# An antibody Fv against CutA, mutation by mutation

The starting design is an antibody Fv that sits against strands and loops of CutA, a divalent-cation tolerance protein from Methanolinea sp. All structures and binding effects here are computed, not measured.

Target: MGSMQQEPVVILVTAGREEAAAIARTLVSEGCAACVNIIDVTSFYRWKGELCEDPEQLLIIKTTRDQSDATISRVRELHSYDLPEMILLPVVGGYLPYLQWFCDEVRR

Starting Fv: VH: QVQLQQWGAGLLKPSETLSLTCGVYGESLSKDFWSWVRQPPGKRLEWIGEIFRTGSTIYHPSLKSRVTISLDMSKNQFSLNLTSVTAADTAVYFCARGATFKYLRTDPWGQGTLVTVSS VL: DIQMTQSPSFVSASVGDRVTITCRASQGISIGLAWYQQKPGKAPKLVIYAISNLHSGVPSRFSGSGSGTEFTLTISSLQPEDFATYYCQHYGEPSSFGQGTKLEIK

Here is the predicted structure of the unmutated complex.
């Protein structure tokens, strides 16, 4: 990563189809994230003894480490779930020009 | 807003079947778990059981042999049947929305129905 | 099955007092704990869900906390409308309620 001032990170968030795009638009327009990808997923989990199977969408949120707490808080405000999945992953490397653009766009 | 409204007969004789219905307004039954709770006069709240959108149920062990909770998706209603009632089943019965993994709020509740079983 | 034990069963308090009500679970529980307020002749109203989340429209003087087997509801400055019976609930399989705490005006 060279001498980048900010560490790139990815936040994974699962949301319903009705709200995923609105969350993504808000995060990018407010500068919390450089980019958000949305993909369709099927979530399998157990709750109260039931095997649940839910169609949902996964948001792949590209931001920086120093903005990650604020971004998680903002998703919490926008998300209708009371216990939303939000998982922070480090970016350990990649195509440097893209990663530089990525970090520069956060907070712009 | 989601609202629950309940109805059914409130006066029973021993050995009869208690039958109550809860109508759900403002939300599909398929979105949540749906519960029945009762409260004998002057006593604590007692959970009876709940039903999931698949029709799968779980009941309190002490009532399991007598209780049936059912869904009617076409009317957006769910129901409680409790067989072989005794005076011990006298209580106010409530329907309520149950928590899901995504939505941990356990409201709203129905208005309550007093069911009295004569001794 | 998880049993919920509430204490105290009865509180006599004055307006402005701080009141704390405790629920203890027979086994550790994760996040599935709620607190309800119930007035005579009415359905219970949700006050706190998921241990510490304040339900919409509930005054900020109410708070919930706890983990593992011990959970508390606190009212920081008691108001006249707060006199009611309070219940905790674990939403498990089966779900269970505490026996209730009646809060009366002194």
């Amino acid at each position: 990563m060279g001498s980048m001032q900010q560490e790139p990170v990815v936040i994974l968030v699962t949301a319903g189809r009705e709200e995923a795009a609105a969350i993504a638009r808000t995060l990018v327009s407010e500068g919390c994230a450089a980019c958000v990808n949305i993909i369709d997923v099927t979530s399998f989990y157990r709750w109260k003894g039931e095997l649940c199977e839910d169609p949902e969408q996964l948001l792949i949120i590209k931001t920086t480490r120093d903005q990650s707490d604020a971004t998680i808080s903002r998703v919490r405000e926008l998300h209708s779930y009371d216990l939303p999945e939000m998982i922070l992953l480090p970016v350990v490397g990649g195509y440097l020009p893209y990663l530089q653009w990525f970090c520069d766009e956060v907070r712009r | 807003q989601v609202q629950l409204q309940q109805w059914g007969a409130g006066l029973l004789k021993p050995s009869e079947t208690l039958s109550l219905t809860c109508g759900v307004y403002g939300e599909s039954l398929s979105k949540d778990f749906w519960s029945w709770v009762r409260q004998p006069p002057g006593k604590r709240l007692e959970w009876i059981g709940e039903i999931f959108r698949t029709g799968s149920t779980i009941y309190h062990p002490s009532l399991k042999s007598r209780v049936t909770i059912s869904l009617d998706m076409s009317k957006n209603q769910f129901s409680l049947n409790l067989t072989s009632v005794t005076a011990a089943d006298t209580a106010v019965y409530f329907c309520a929305r149950g928590a899901t993994f995504k939505y941990l709020r356990t409201d709203p509740w129905g208005q309550g129905t007093l069911v009295t079983v004569s001794s | 099955d998880i049993q919920m034990t509430q204490s105290p069963s009865f509180v006599s308090a004055s307006v402005g007092d701080r009141v704390t009500i405790t629920c203890r679970a027979s086994q550790g529980i994760s996040i599935g704990l709620a607190w309800y307020q119930q007035k005579p002749g009415k359905a219970p109203k949700l006050v706190i869900y998921a241990i510490s989340n304040l339900h919409s429209g509930v005054p900020s003087r109410f708070s919930g906390s706890g983990s593992g087997t011990e959970f508390t509801l606190t009212i920081s400055s008691l108001q006249p409308e707060d006199f009611a019976t309070y219940y905790c609930q674990h939403y498990g399989e089966p779900s269970s309620f505490g026996q209730g705490t009646k809060l009366e005006i002194k």

Numbering is sequential along each chain. Binder positions are marked heavy or light, and unmarked residues are the target's.

CDR-H3 does much of the work, with heavy F101 and L104 against W47, heavy K102 pairing with D54 and E56, and heavy R105 with D82. Nearby, CDR-H2 gathers around target E50, while heavy E50 forms a salt bridge with K48.

## Trial 1: heavy F52M and F101T

Both mutations remove rings: heavy F52 rests on target E50 and C52, and heavy F101 on Y45, W47 and L83. Once they are made, the Fv is predicted to grip more loosely than the starting design, which remains the parent sequence. No reliable pose emerges, so lost aromatic packing is only a guess.

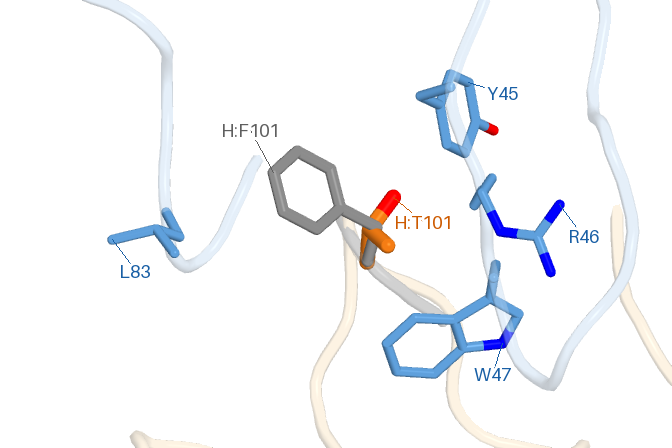
Heavy F101T near Y45, W47 and L83, with the old side chain gray, the new orange and target residues blue. Dashes in these pictures mark polar contacts in a single prediction; the description keeps to bonds found in a majority of the models.

## Trial 2: heavy Y103M, L104K and R105N; light Y49F

Heavy Y103 touches S80 and Y81, and the other three all contact D82. Modelled binding drops sharply. The variant cannot be placed with confidence; perhaps this target loop loses too many partners at once.

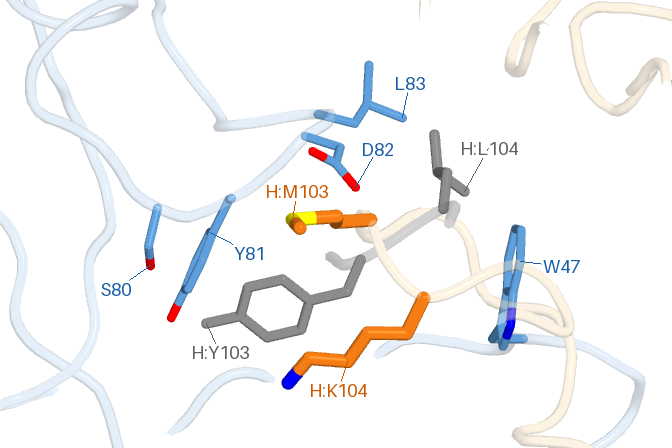
Heavy L104K and Y103M laid onto the parent pose, near W47 and S80 to L83.

## Trial 3: heavy F101R; light Y91D

Heavy F101 covers Y45, W47 and L83, while light Y91 grazes K48. The predicted complex is tighter, and this becomes the parent sequence. Arginine keeps the aromatic contacts and hydrogen-bonds to the L83 backbone, while aspartate pairs with K48. Either polar contact could explain the gain.

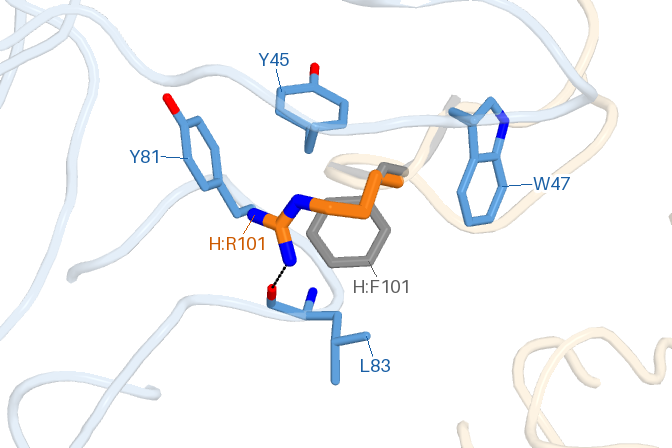
Heavy F101R beside Y45, W47, Y81 and L83.

## Trial 4: heavy F33D, S56R, A99S and R101K

Heavy F33 and A99 contact W47 and K48, heavy S56 bonds to target E50, and heavy R101 reaches L83. The variant is expected to perform on par with the parent sequence, which stays. Arginine's new salt bridge to target E50 may offset the lost phenylalanine packing and L83 hydrogen bond.

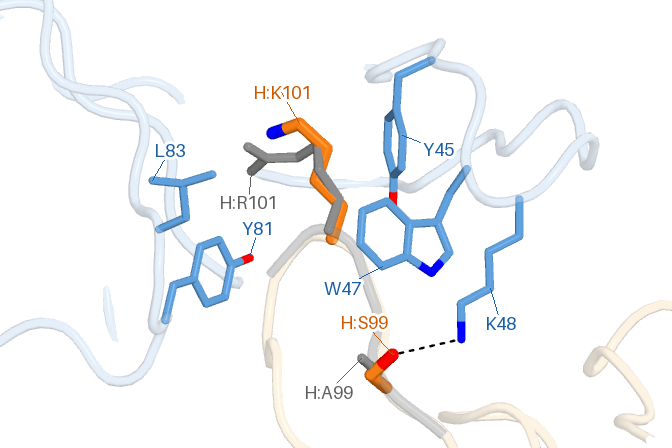
Heavy R101K and A99S near Y45, W47, K48 and L83.

## Trial 5: heavy E50W, S56R, A99D and Y103V

Heavy E50 and A99 hold K48, heavy S56 bonds to target E50, and heavy Y103 to S80. In this mutant, predicted binding is diminished. Aspartate takes over the K48 salt bridge and arginine pairs with target E50, but valine gives up S80 and Y81, and heavy R101 loses its L83 bond. Those losses plausibly dominate.

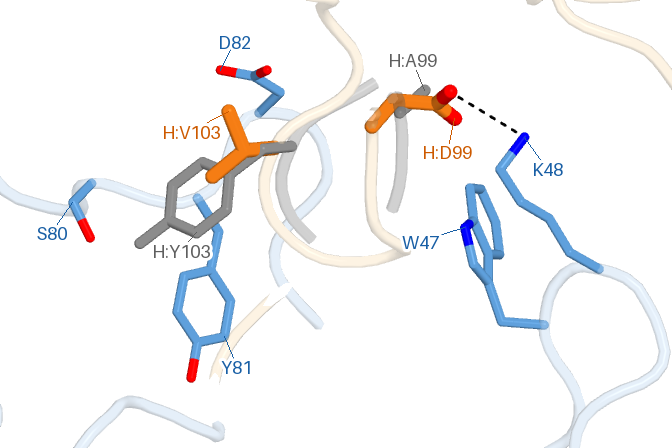
Heavy A99D and Y103V near W47, K48, S80 and Y81.

## Trial 6: heavy F33D, S56R, K102H and Y103R

Heavy F33 and S56 meet target E50, heavy K102 bridges D54 and E56, and heavy Y103 lies on Y81. The computed outcome is a wash, so the parent sequence stays. Histidine hydrogen-bonds to D54 without either salt bridge, and both rings' contacts go. Heavy R56, pairing with target E50, may compensate, though the contacts hardly explain such tolerance.

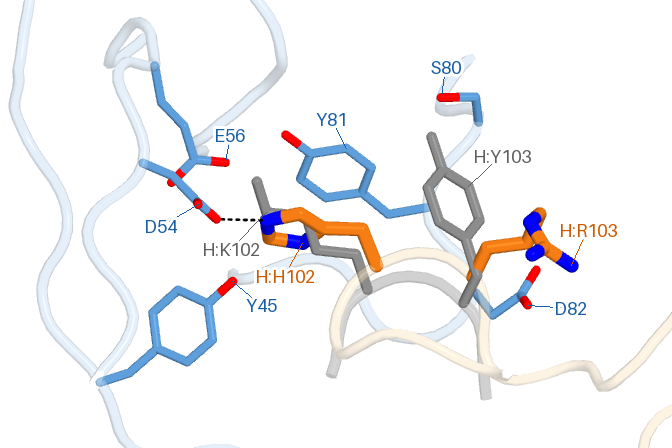
Heavy K102H and Y103R near D54, E56, Y81 and D82.

## Trial 7: heavy F33R, A99Q and T100I; light E93Q

Heavy F33, heavy A99 and light E93 surround K48, while heavy T100 brushes W47. With these mutations, the expected grip is far looser. The pose is uncertain; crowding, or added positive charge near K48, could be responsible.

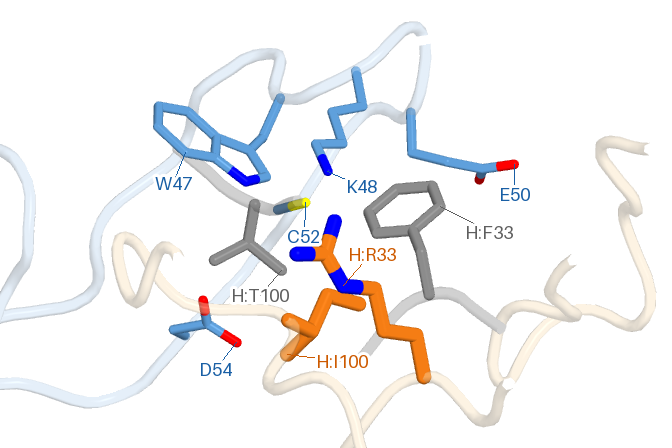
Heavy F33R and T100I near target W47, K48 and E50.

## Trial 8: heavy S56T and A99V

Heavy S56 hydrogen-bonds to target E50, and the heavy A99 backbone to W47 and K48. Binding falls steeply in the model, leaving no trustworthy pose. Branched valine may not fit where the backbone approaches so closely, though threonine could share the blame.

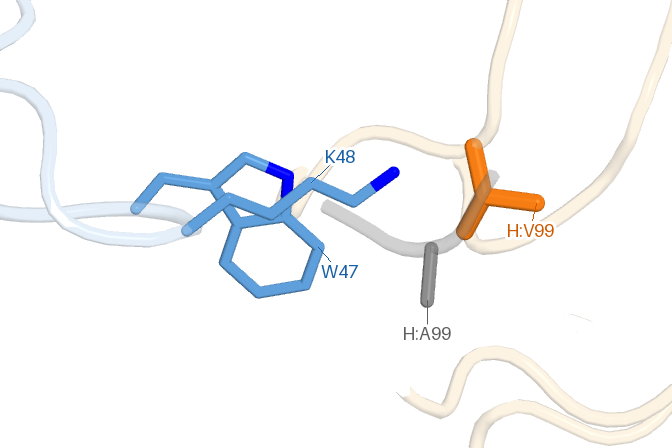
Heavy A99V beside W47 and K48.

## Trial 9: light D91Y and E93K

Light D91 pairs with K48, and light E93 touches K48 and the G49 backbone. The complex is predicted to be about as tight as before, and the parent sequence is kept. Tyrosine makes no lasting contact and lysine only skims the target, suggesting these acids are dispensable.

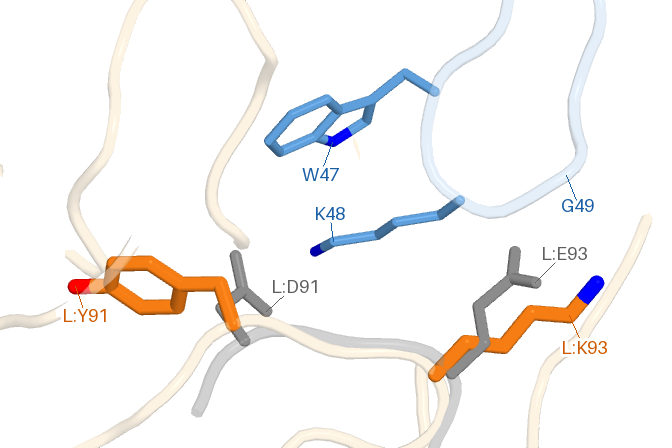
Light E93K and D91Y near W47, K48 and G49.

## Trial 10: heavy F33Q and S56H

Heavy F33 lies against target W47, K48 and E50, and heavy S56 bonds to that glutamate. The variant performs better in the model and becomes the parent sequence. Glutamine scarcely reaches the target, but histidine adds packing to the hydrogen bond, and heavy R105 settles against D82. These additions may outweigh the lost ring.

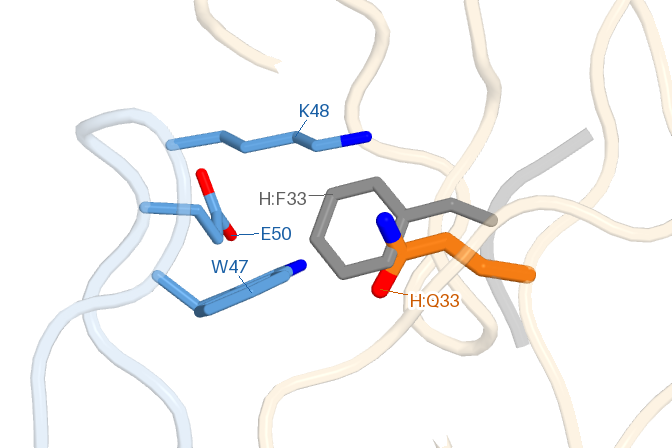
Heavy F33Q beside target W47, K48 and E50.

## Trial 11: heavy H56R, R101K, K102H and L104F

Heavy H56 holds target E50, heavy R101 and L104 contact W47 and L83, and heavy K102 bridges D54 and E56. The mutant's predicted binding is greatly diminished. Arginine pairs with target E50 and phenylalanine keeps leucine's contacts, so suspicion falls on the lost L83 hydrogen bond and the salt bridges to D54 and E56.

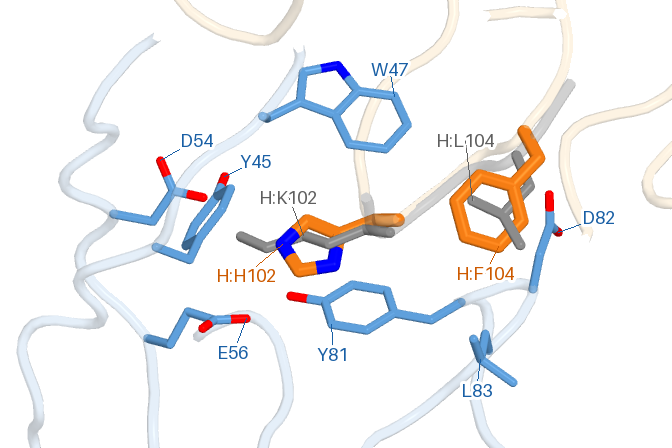
Heavy K102H and L104F near W47, D54, E56 and D82.

## Trial 12: heavy H56R; light E93K

Heavy H56 bonds to target E50, and light E93 leans on K48. Against the parent sequence, which stays, the prediction is a wash. Both new side chains form salt bridges with target E50, so extra charge pairing there apparently adds little.

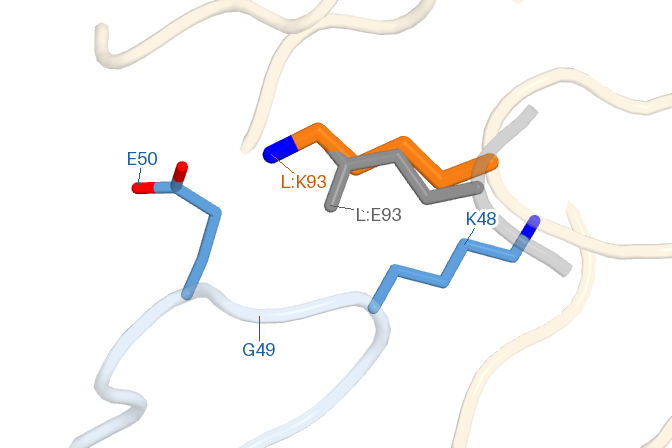
Light E93K beside target K48, G49 and E50.

## Trial 13: heavy F52Y, R53L and Y103K; light G92Q

Heavy F52 covers target E50 and C52, and heavy Y103 covers S80 and Y81; heavy R53 grazes D54, and light G92 grazes K48. Once mutated, the Fv is expected to hold far more loosely. Lysine gains a D82 salt bridge, but the rings' packing on C52 and Y81 goes, as does the bridge from heavy K102 to E56, probably a poor exchange.

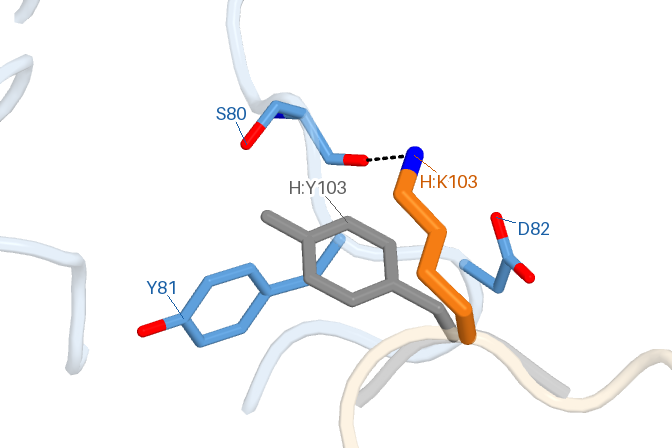
Heavy Y103K beside S80, Y81 and D82.

## Trial 14: heavy H56S and R101F

Heavy H56 contacts target E50, heavy R101 bonds to L83, and both revert to their starting residues. Computed binding drops. Serine keeps a hydrogen bond but loses packing, while phenylalanine keeps packing but loses a hydrogen bond. Side chains that do both seem preferable.

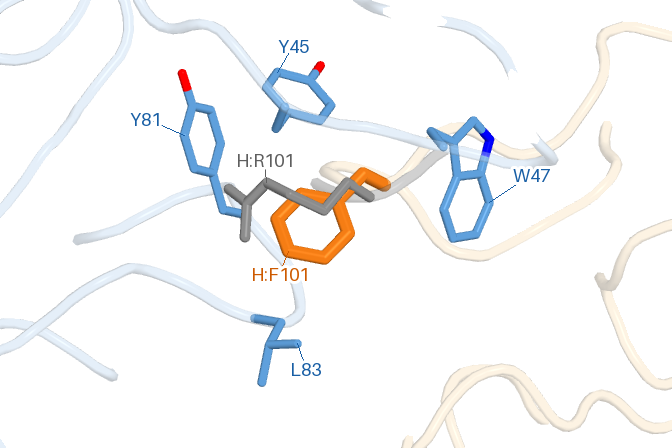
Heavy R101F beside Y45, W47, Y81 and L83.

## Trial 15: heavy F52R, H56Y and Y103V; light Y49R

Heavy F52 and H56 contact target E50, heavy Y103 bonds to S80, and light Y49 rests on D82. The modelled complex is less tight. The arginines pair with target E50 and D82, but C52 packing, the S80 bond and the heavy A99 bond to W47 disappear. Added charge seemingly cannot replace that fit.

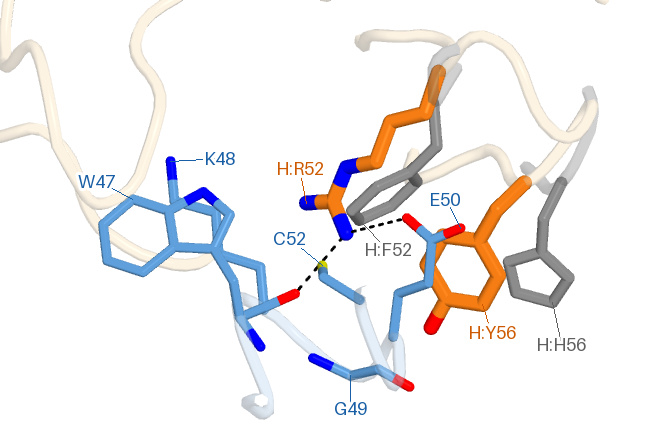
Heavy F52R and H56Y near target W47, G49, E50 and C52.

## Trial 16: heavy D32Y and H56R; light G32L and E93V

Heavy D32 and light G32 make no stable contact, heavy H56 holds target E50, and light E93 touches K48. The variant is predicted to outperform the parent sequence and replaces it. Leucine reaches W47, as does heavy F52; arginine pairs with target E50, valine stays on K48, and tyrosine remains unengaged. Since heavy H56R brings no gain in trial 12, the W47 packing is a likelier cause, though it is not isolated.

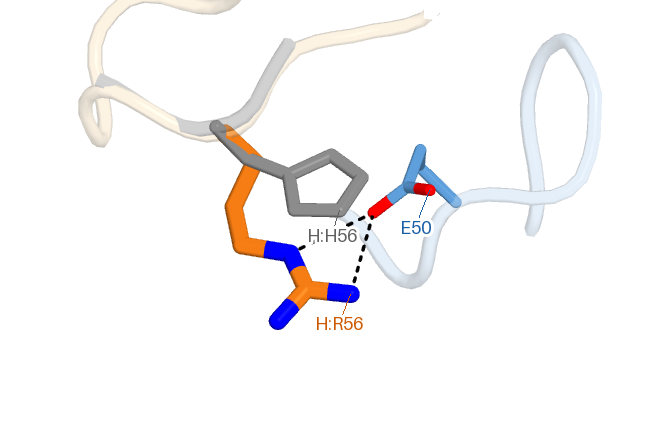
Heavy H56R beside target E50.

## The final design and what CutA wants

The best design comes from trial 16 and is predicted to bind far better than the start. It carries heavy D32Y, F33Q, S56R and F101R, with light G32L, Y91D and E93V.

Final Fv: VH: QVQLQQWGAGLLKPSETLSLTCGVYGESLSKYQWSWVRQPPGKRLEWIGEIFRTGRTIYHPSLKSRVTISLDMSKNQFSLNLTSVTAADTAVYFCARGATRKYLRTDPWGQGTLVTVSS VL: DIQMTQSPSFVSASVGDRVTITCRASQGISILLAWYQQKPGKAPKLVIYAISNLHSGVPSRFSGSGSGTEFTLTISSLQPEDFATYYCQHDGVPSSFGQGTKLEIK

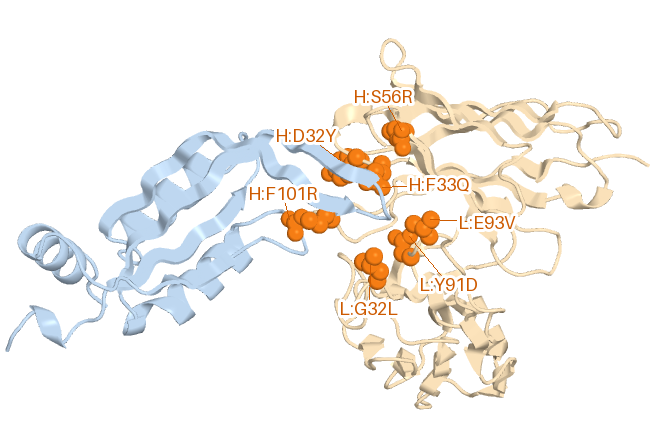
The final complex, with CutA pale blue, the Fv pale orange and side chains that differ from the start as orange spheres.

Because mutations come in groups, individual preferences are inferred. The predictions favor surrounding W47 with hydrophobic side chains at heavy 52, heavy 104 and light 32. They favor arginine at heavy 101, which can lie against Y45 and W47 while bonding to the L83 backbone.

The target's acids suit lysine at heavy 102 for D54 and E56, arginine at heavy 105 for D82, and histidine or arginine at heavy 56 for target E50. Heavy E50 and light D91 pair with K48, although the latter looks optional.

The predictions also favor keeping heavy 99 small, as alanine or serine, and retaining heavy F52 and, less strictly, heavy Y103. They discourage stripping several CDR-H3 contacts at once, or counting on new salt bridges to repay lost packing.